# Reading a minibinder's interface with a winged helix-turn-helix regulator

The target, a winged helix-turn-helix transcriptional regulator from Rhodobacterales: MPKHENDENIARALKSLCHPRRIIIMRLLSETKGSELAFRQLQLATGLKNNTLLHHLREMERGWLLTRQRKGPETYYKLSADSLLHSMDLIHEIMNARFHSSQAA

The starting minibinder, 87 residues long: SEREERRERIAERLFEAFDRFRRLLRKLLSSGGNEQAVFPAFTAFIAPLAPLLAILDSDEEEDEEEVEREEELLEDMDDIIEKLAKQ

This is the structural model for those sequences.
Amino acid sequence: MPKHENDENIARALKSLCHPRRIIIMRLLSETKGSELAFRQLQLATGLKNNTLLHHLREMERGWLLTRQRKGPETYYKLSADSLLHSMDLIHEIMNARFHSSQAA
Amino acid sequence: SEREERRERIAERLFEAFDRFRRLLRKLLSSGGNEQAVFPAFTAFIAPLAPLLAILDSDEEEDEEEVEREEELLEDMDDIIEKLAKQ
């Protein structure tokens, strides 16, 4: 996780967070009681192919936007306020490093 | 150049908006706020953020309509932050 080595890509980091399909997934989860849906429910709601949906969910989990929990044969994905704040703290750290190094005015 | 200065100003406004929004969300949760209420606010804030990031990531010059849209998106972000701050 080389956040200090190539953090000049603030726009890329934020863009990774704001991918259109990930916004849709977040909206679907936020509109559901408990902020949780099974993989199958997300697949049906988004219309995405398995590999595409799985890619986004893994990247969102890696970015601390959601957590994963297995419940029997199904895997559920959930938004967590703590995970969300953690993700925002990480992004803020990258942005802060960049802006402090370029603080000319 | 004018393009470079505009992009730097947009990036600065994005950083300030993101930081302020992050602090407000943390304050809401610390005051015993409903965790479920945080997610709609976040998704609303992210919506104008995505097209702004696309503009900053693009090498192409913006036309007058795109410049006007940038200002509208920044205002949308400020409005969302203001709404959250009033909770």
């Amino acid at each position: 996780m080389p956040k200090h080595e190539n953090d000049e890509n603030i726009a890329r980091a934020l863009k990774s967070l704001c991918h259109p399909r990930r916004i849709i997934i977040m909206r679907l989860l936020s509109e559901t009681k408990g902020s949780e849906l099974a993989f199958r429910q997300l697949q049906l709601a988004t219309g995405l192919k398995n590999n595409t949906l799985l890619h986004h969910l893994r990247e969102m989990e890696r970015g601390w936007l959601l957590t994963r929990q297995r419940k029997g044969p199904e895997t559920y994905y959930k938004l967590s306020a703590d995970s969300l704040l953690h993700s925002m703290d990480l992004i803020h750290e990258i942005m802060n490093a960049r802006f402090h190094s370029s603080q000319a005015a | 150049s004018e393009r470079e200065e505009r992009r730097e100003r947009i990036a600065e406004r994005l950083f300030e908006a993101f930081d302020r929004f992050r602090r407000l969300l943390r304050k809401l949760l610390s005051s015993g706020g409903n965790e479920q209420a945080v997610f709609p606010a976040f998704t609303a804030f992210i919506a104008p953020l995505a097209p702004l990031l696309a503009i900053l990531d693009s090498d192409e010059e913006e036309d007058e309509e795109e410049v006007e849209r940038e200002e509208e998106l920044l205002e949308d972000m400020d409005d969302i932050i203001e709404k959250l701050a009033k909770q």

Binder helix 1 lies along the target from Ala81 to Phe99, meeting hydrophobic Met88 and Met95 as well as polar Asp89 and His92. Binder helix 2 crosses target residues from Leu14 to Ser35 and also reaches the stretch from Leu79 to Met88.

All structures and outcomes here are computed rather than measured, with each effect drawn from a comparison of predicted complexes. Each round modifies the reference, the best design so far, and only improvements are carried forward.

## Helix 2 and its surroundings

Problem 1. Would Leu25→Val/Phe39→His/Leu53→Trp be a step backward for this binder?

Solution. No, the prediction is more like standing still. Val25 rests on target Leu85 and Met88, which leucine only grazes. His39 loses target Ser35 and Leu84, while Trp53 keeps target Leu14 and adds Ala11. Gains and losses may cancel.

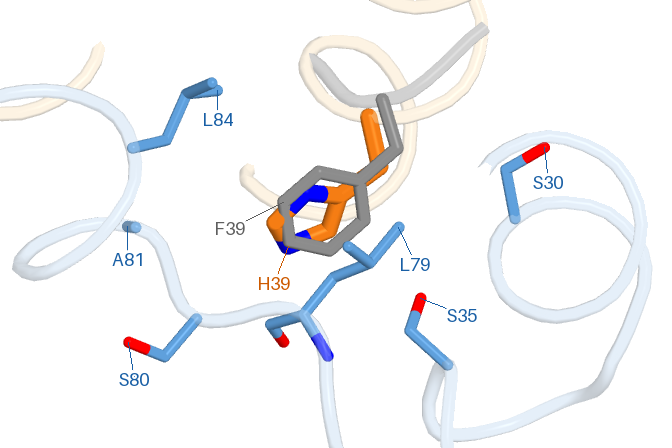
Phe39→His beside target Ser30, Leu79 and Ala81, with the old side chain gray, the new one orange and target residues blue. These views use one predicted model apiece and draw its polar contacts as dashes; only those that persist from model to model count as bonds in the text.

Problem 2. Does Thr43→Val reduce the binder's predicted affinity?

Solution. No, it raises predicted affinity, and Val43 enters the reference. Threonine touches target Arg27, and valine adds Met26. The two side chains have similar shapes, so trading a hydroxyl for a methyl probably suits this largely nonpolar contact.

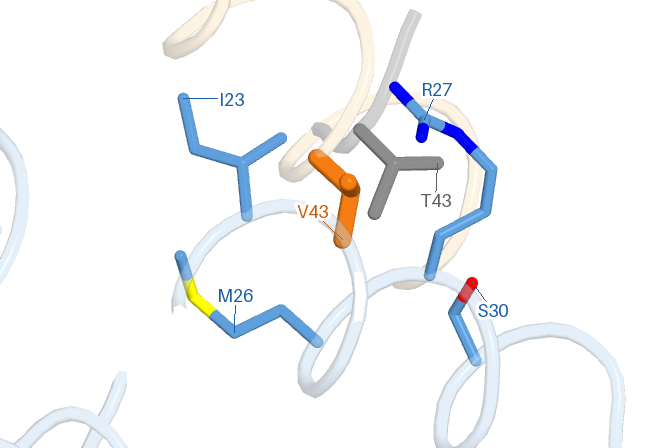
Thr43→Val beside target Met26 and Arg27.

Problem 3. What is the expected binding outcome of Glu35→Asp/Pro40→Gln/Ile46→Tyr?

Solution. Probably unchanged binding. Asp35 gives up a marginal contact with target Ala81. Gln40 stays on target Ser30 and, unlike proline, hydrogen-bonds to its backbone. Tyr46 exchanges target Leu17 and Met26 for Ile91, and the rearrangement brings no net benefit.

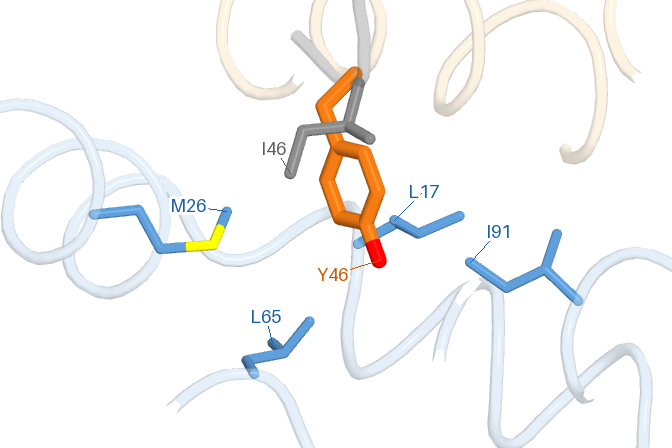
Ile46→Tyr among target Leu17, Met26, Leu65 and Ile91.

## Along both helices and the adjoining loop

Problem 4. Determine whether predicted binding rises after Arg26→Tyr.

Solution. No, it stays flat. Arginine forms a salt bridge with target Asp89, whereas tyrosine hydrogen-bonds to that residue and lies against it and Leu85. These contacts apparently compensate for the lost charge pair.

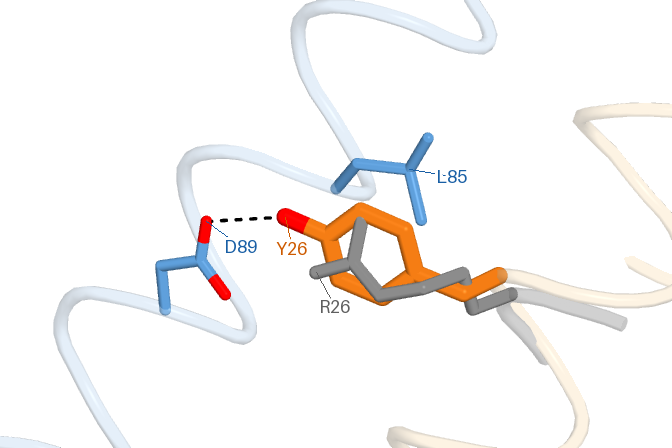
Arg26→Tyr beside target Leu85 and Asp89.

Problem 5. Would Glu12→Gln set this binder back?

Solution. No, it is predicted to hold its ground. Glu12 has no persistent contact in the reference, and the uncharged glutamine settles against target Phe99. An added contact need not improve a design.

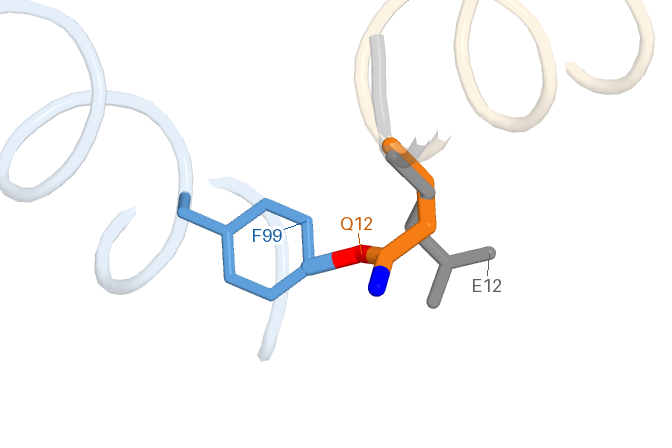
Glu12→Gln beside target Phe99.

Problem 6. Does Phe39→Ala reduce modelled affinity?

Solution. No, it leaves it as is. Phenylalanine spans target Ser30, Ser35, Leu79, Ser80, Ala81 and Leu84, while alanine retains only Ser30 and Leu79. Binder Glu35 and Val38 now meet target Ala81, perhaps making up for the missing ring.

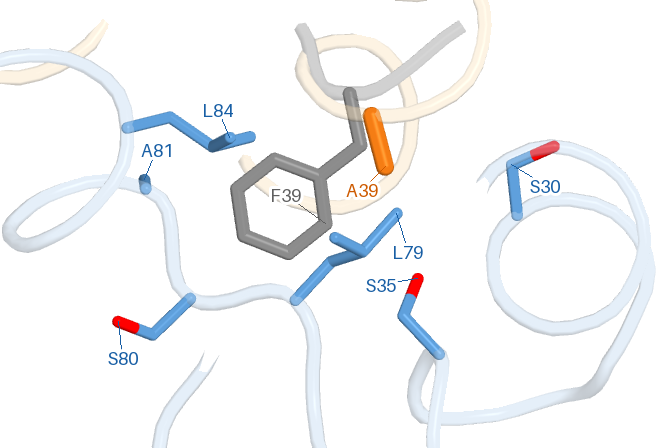
Phe39→Ala beside target Ser30, Leu79, Ala81 and Leu84.

Problem 7. What should we expect of binding after Glu35→Tyr?

Solution. Probably diminished binding. Glutamate only brushes target Ala81, and tyrosine finds no lasting partner. The contacts do not explain the decline.

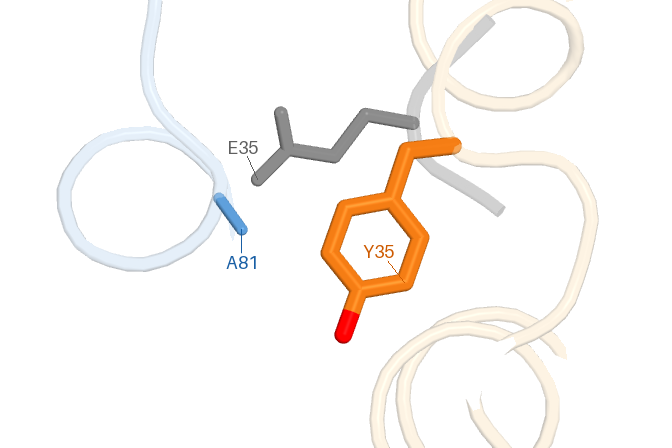
Glu35→Tyr near target Ala81.

Problem 8. Determine whether computed binding rises after Glu61→Asn.

Solution. No, it stays level. Neither side chain engages the target from this binder loop, which plausibly accounts for the indifference.

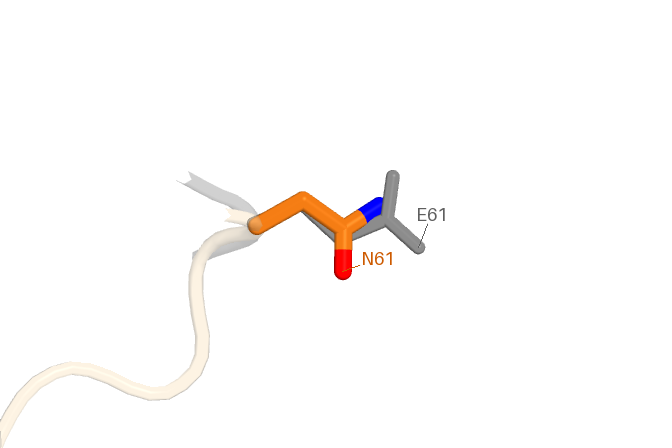
Glu61→Asn, with no target residue close enough to draw.

## The target surface from Met88 to Phe99

Problem 9. Would Ala11→Ile be a step backward?

Solution. No, it is a predicted step forward, and Ile11 joins the reference. Alanine has no regular contact, but isoleucine reaches from helix 1 to target Phe99. Binder Glu8 also gains a salt bridge with target Arg98, so the benefit may combine hydrophobic contact with better seating of the helix.

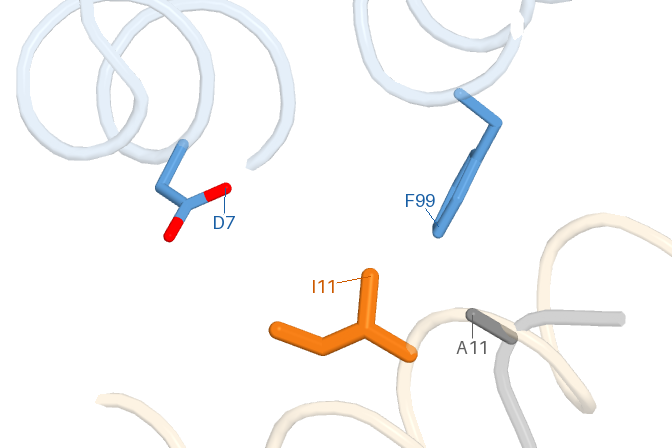
Ala11→Ile near target Asp7 and Phe99.

Problem 10. Does the binder substitution Leu14→Met reduce predicted affinity?

Solution. Yes, it reduces it. Leucine sits on target Met95, whereas methionine turns to the target's own Leu14, and binder Phe15 loses target His92. Both side chains are hydrophobic, which suggests that shape matters here.

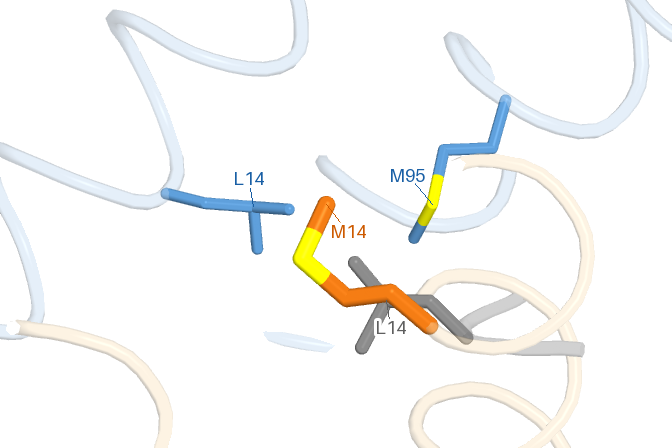
Binder Leu14→Met beside target Leu14 and Met95.

Problem 11. What is the expected binding outcome of Phe18→Tyr/Phe21→His/Pro40→Gln?

Solution. Probably weaker binding. Tyr18 adds a hydrogen bond to the backbone of target Met88 and trades Met95 for His92. Gln40 replaces packing against target Ser30 with a backbone hydrogen bond. His21 scarcely reaches target Met88, which Phe21 covers. Losing that nonpolar cover is a plausible cause, though no substitution is isolated.

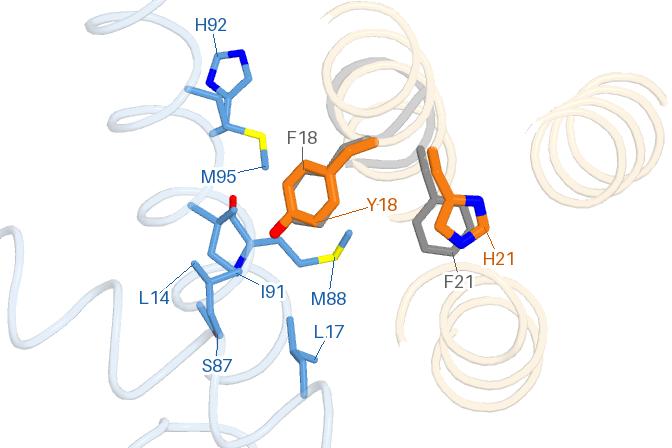
Phe18→Tyr/Phe21→His around target Met88, Ile91, His92 and Met95.

Problem 12. Determine whether modelled binding rises after Phe18→Tyr/Phe39→Ile/Ala50→Ser.

Solution. Yes, it rises, and all three pass into the reference. Tyr18 keeps target Met88, Ile91 and Met95, adds Leu14 and His92, and hydrogen-bonds to the Met88 backbone. Ile39 releases target Ser35 and Leu84, while Ser50 touches target Cys18 as alanine does.

Tyrosine offers a hydroxyl without sacrificing the ring, but it also appears in round 11, so the credit belongs to the combination.

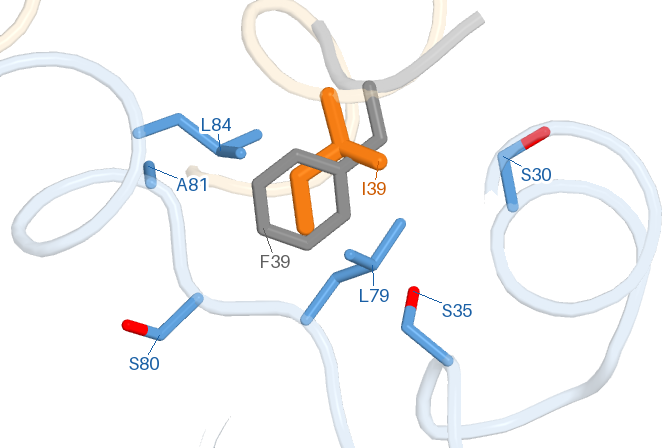
Phe39→Ile beside target Ser30, Leu79, Ser80 and Ala81.

## The flanks of the hydrophobic patch

Problem 13. Would Glu12→Lys/Leu25→Arg/Leu53→Tyr be a step backward?

Solution. Yes, predicted binding worsens greatly. In the reference, Glu12 skims target Phe99, Leu25 skims target Leu85 and Met88, and Leu53 rests on target Leu14 and Lys15. The variant cannot be placed reliably, so its contacts are unknown. A charged Arg25 beside the hydrophobic patch is one possible cause.

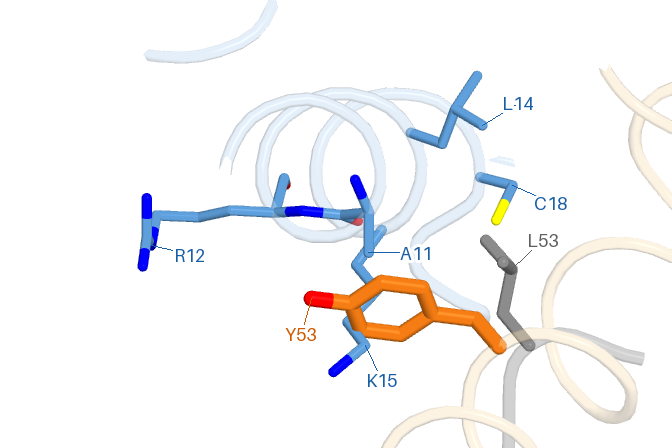
Leu53→Tyr, laid onto the earlier design's pose, near target Ala11, Leu14, Lys15 and Cys18.

Problem 14. Does Phe21→Ile/Arg22→Leu/Leu29→His reduce computed affinity?

Solution. Yes, sharply. Ile21 keeps little of the ring's contact with target Met88. Leu22 still touches target Met88 and His92, but cannot supply arginine's salt bridge to Asp89 or hydrogen bond to His92. His29 retains target Ala81 and Leu85 and adds a hydrogen bond to Asp82. The losses probably outweigh that bond, although their shares cannot be separated.

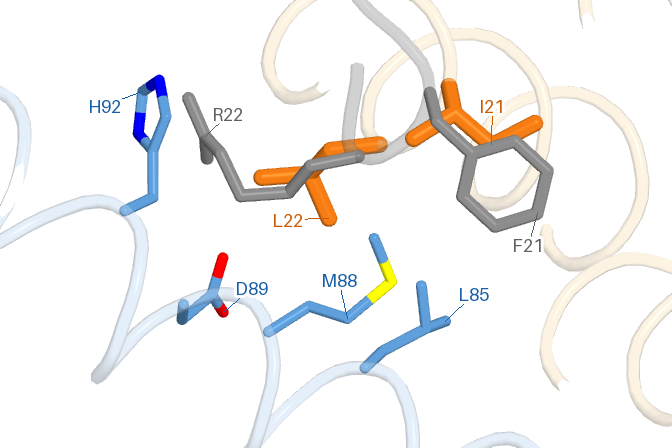
Phe21→Ile/Arg22→Leu beside target Leu85, Met88, Asp89 and His92.

Problem 15. What binding outcome is expected from Glu8→Gln?

Solution. Probably diminished binding. Glutamate pairs with target Arg98 despite the like charge of nearby Asp7. Glutamine loses that bridge and only grazes target Phe99, while binder Phe15 leaves target Ile10 and Arg98. The attraction seems to matter more than the repulsion.

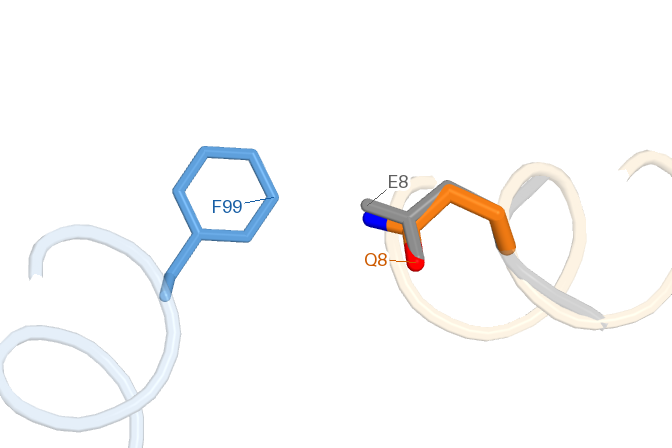
Glu8→Gln near target Phe99, with the old binder laid onto the new pose.

Problem 16. Determine whether predicted binding rises after Leu29→Phe.

Solution. No, it falls. Both residues touch target Ala81 and Leu85, but farther along the helix, binder Glu8 loses its bridge to target Arg98, and binder Phe15 shifts as in round 15. The larger ring may displace helix 1.

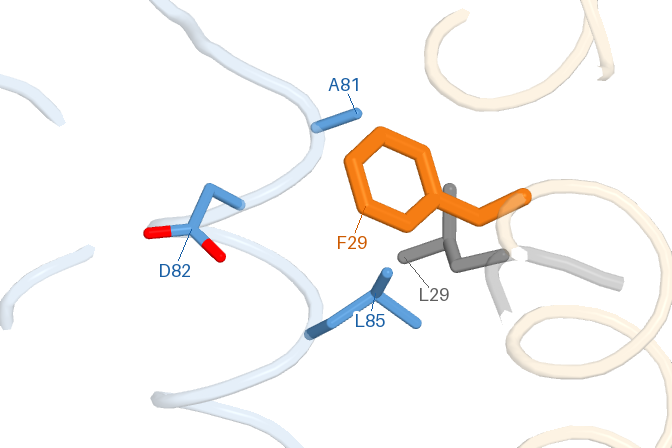
Leu29→Phe beside target Ala81, Asp82 and Leu85.

## The whole interface

The best design comes from round 12. It carries Ala11→Ile/Phe18→Tyr/Phe39→Ile/Thr43→Val/Ala50→Ser and is predicted to bind far better than the start, with a confidently modelled interface.

Its sequence: SEREERRERIIERLFEAYDRFRRLLRKLLSSGGNEQAVIPAFVAFIAPLSPLLAILDSDEEEDEEEVEREEELLEDMDDIIEKLAKQ

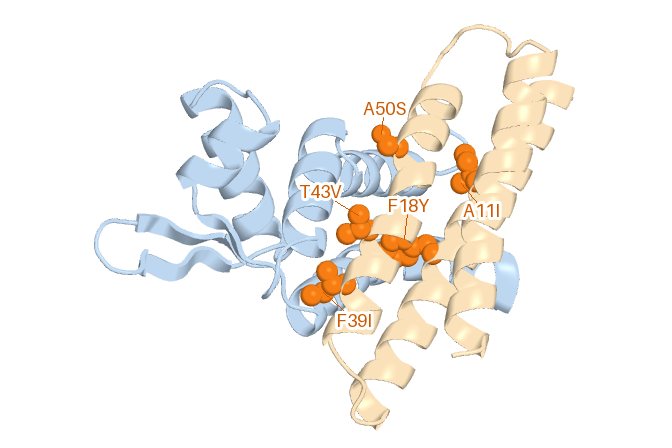
The final complex, with the target pale blue, the binder pale orange and side chains that differ from the start as orange spheres.

On binder helix 1, the predictions favor aromatic Phe15, Tyr18 and Phe21 over the target's hydrophobic surface around Met88 and Met95. Complementary charges border it, with binder Glu8 facing target Arg98 and binder Arg22 facing target Asp89. Binder position 26 accepts arginine or tyrosine. Isoleucine is favored over alanine at 11, although its contact with target Phe99 does not persist in the final model.

On binder helix 2, the favored design places nonpolar Phe42, Val43 and Ile46 around target Met26, binder Leu49 and Leu53 near target Cys18 and Leu14, and binder Asp57 against target Lys15. Of these, only Val43 is tested alone. Position 39 tolerates smaller side chains.

The predictions argue against neutralizing binder Glu8, and against methionine at 14, phenylalanine at 29 or tyrosine at 35. Less certainly, because the evidence comes from combined substitutions, they also discourage giving up Phe21 or Arg22, or placing arginine at 25.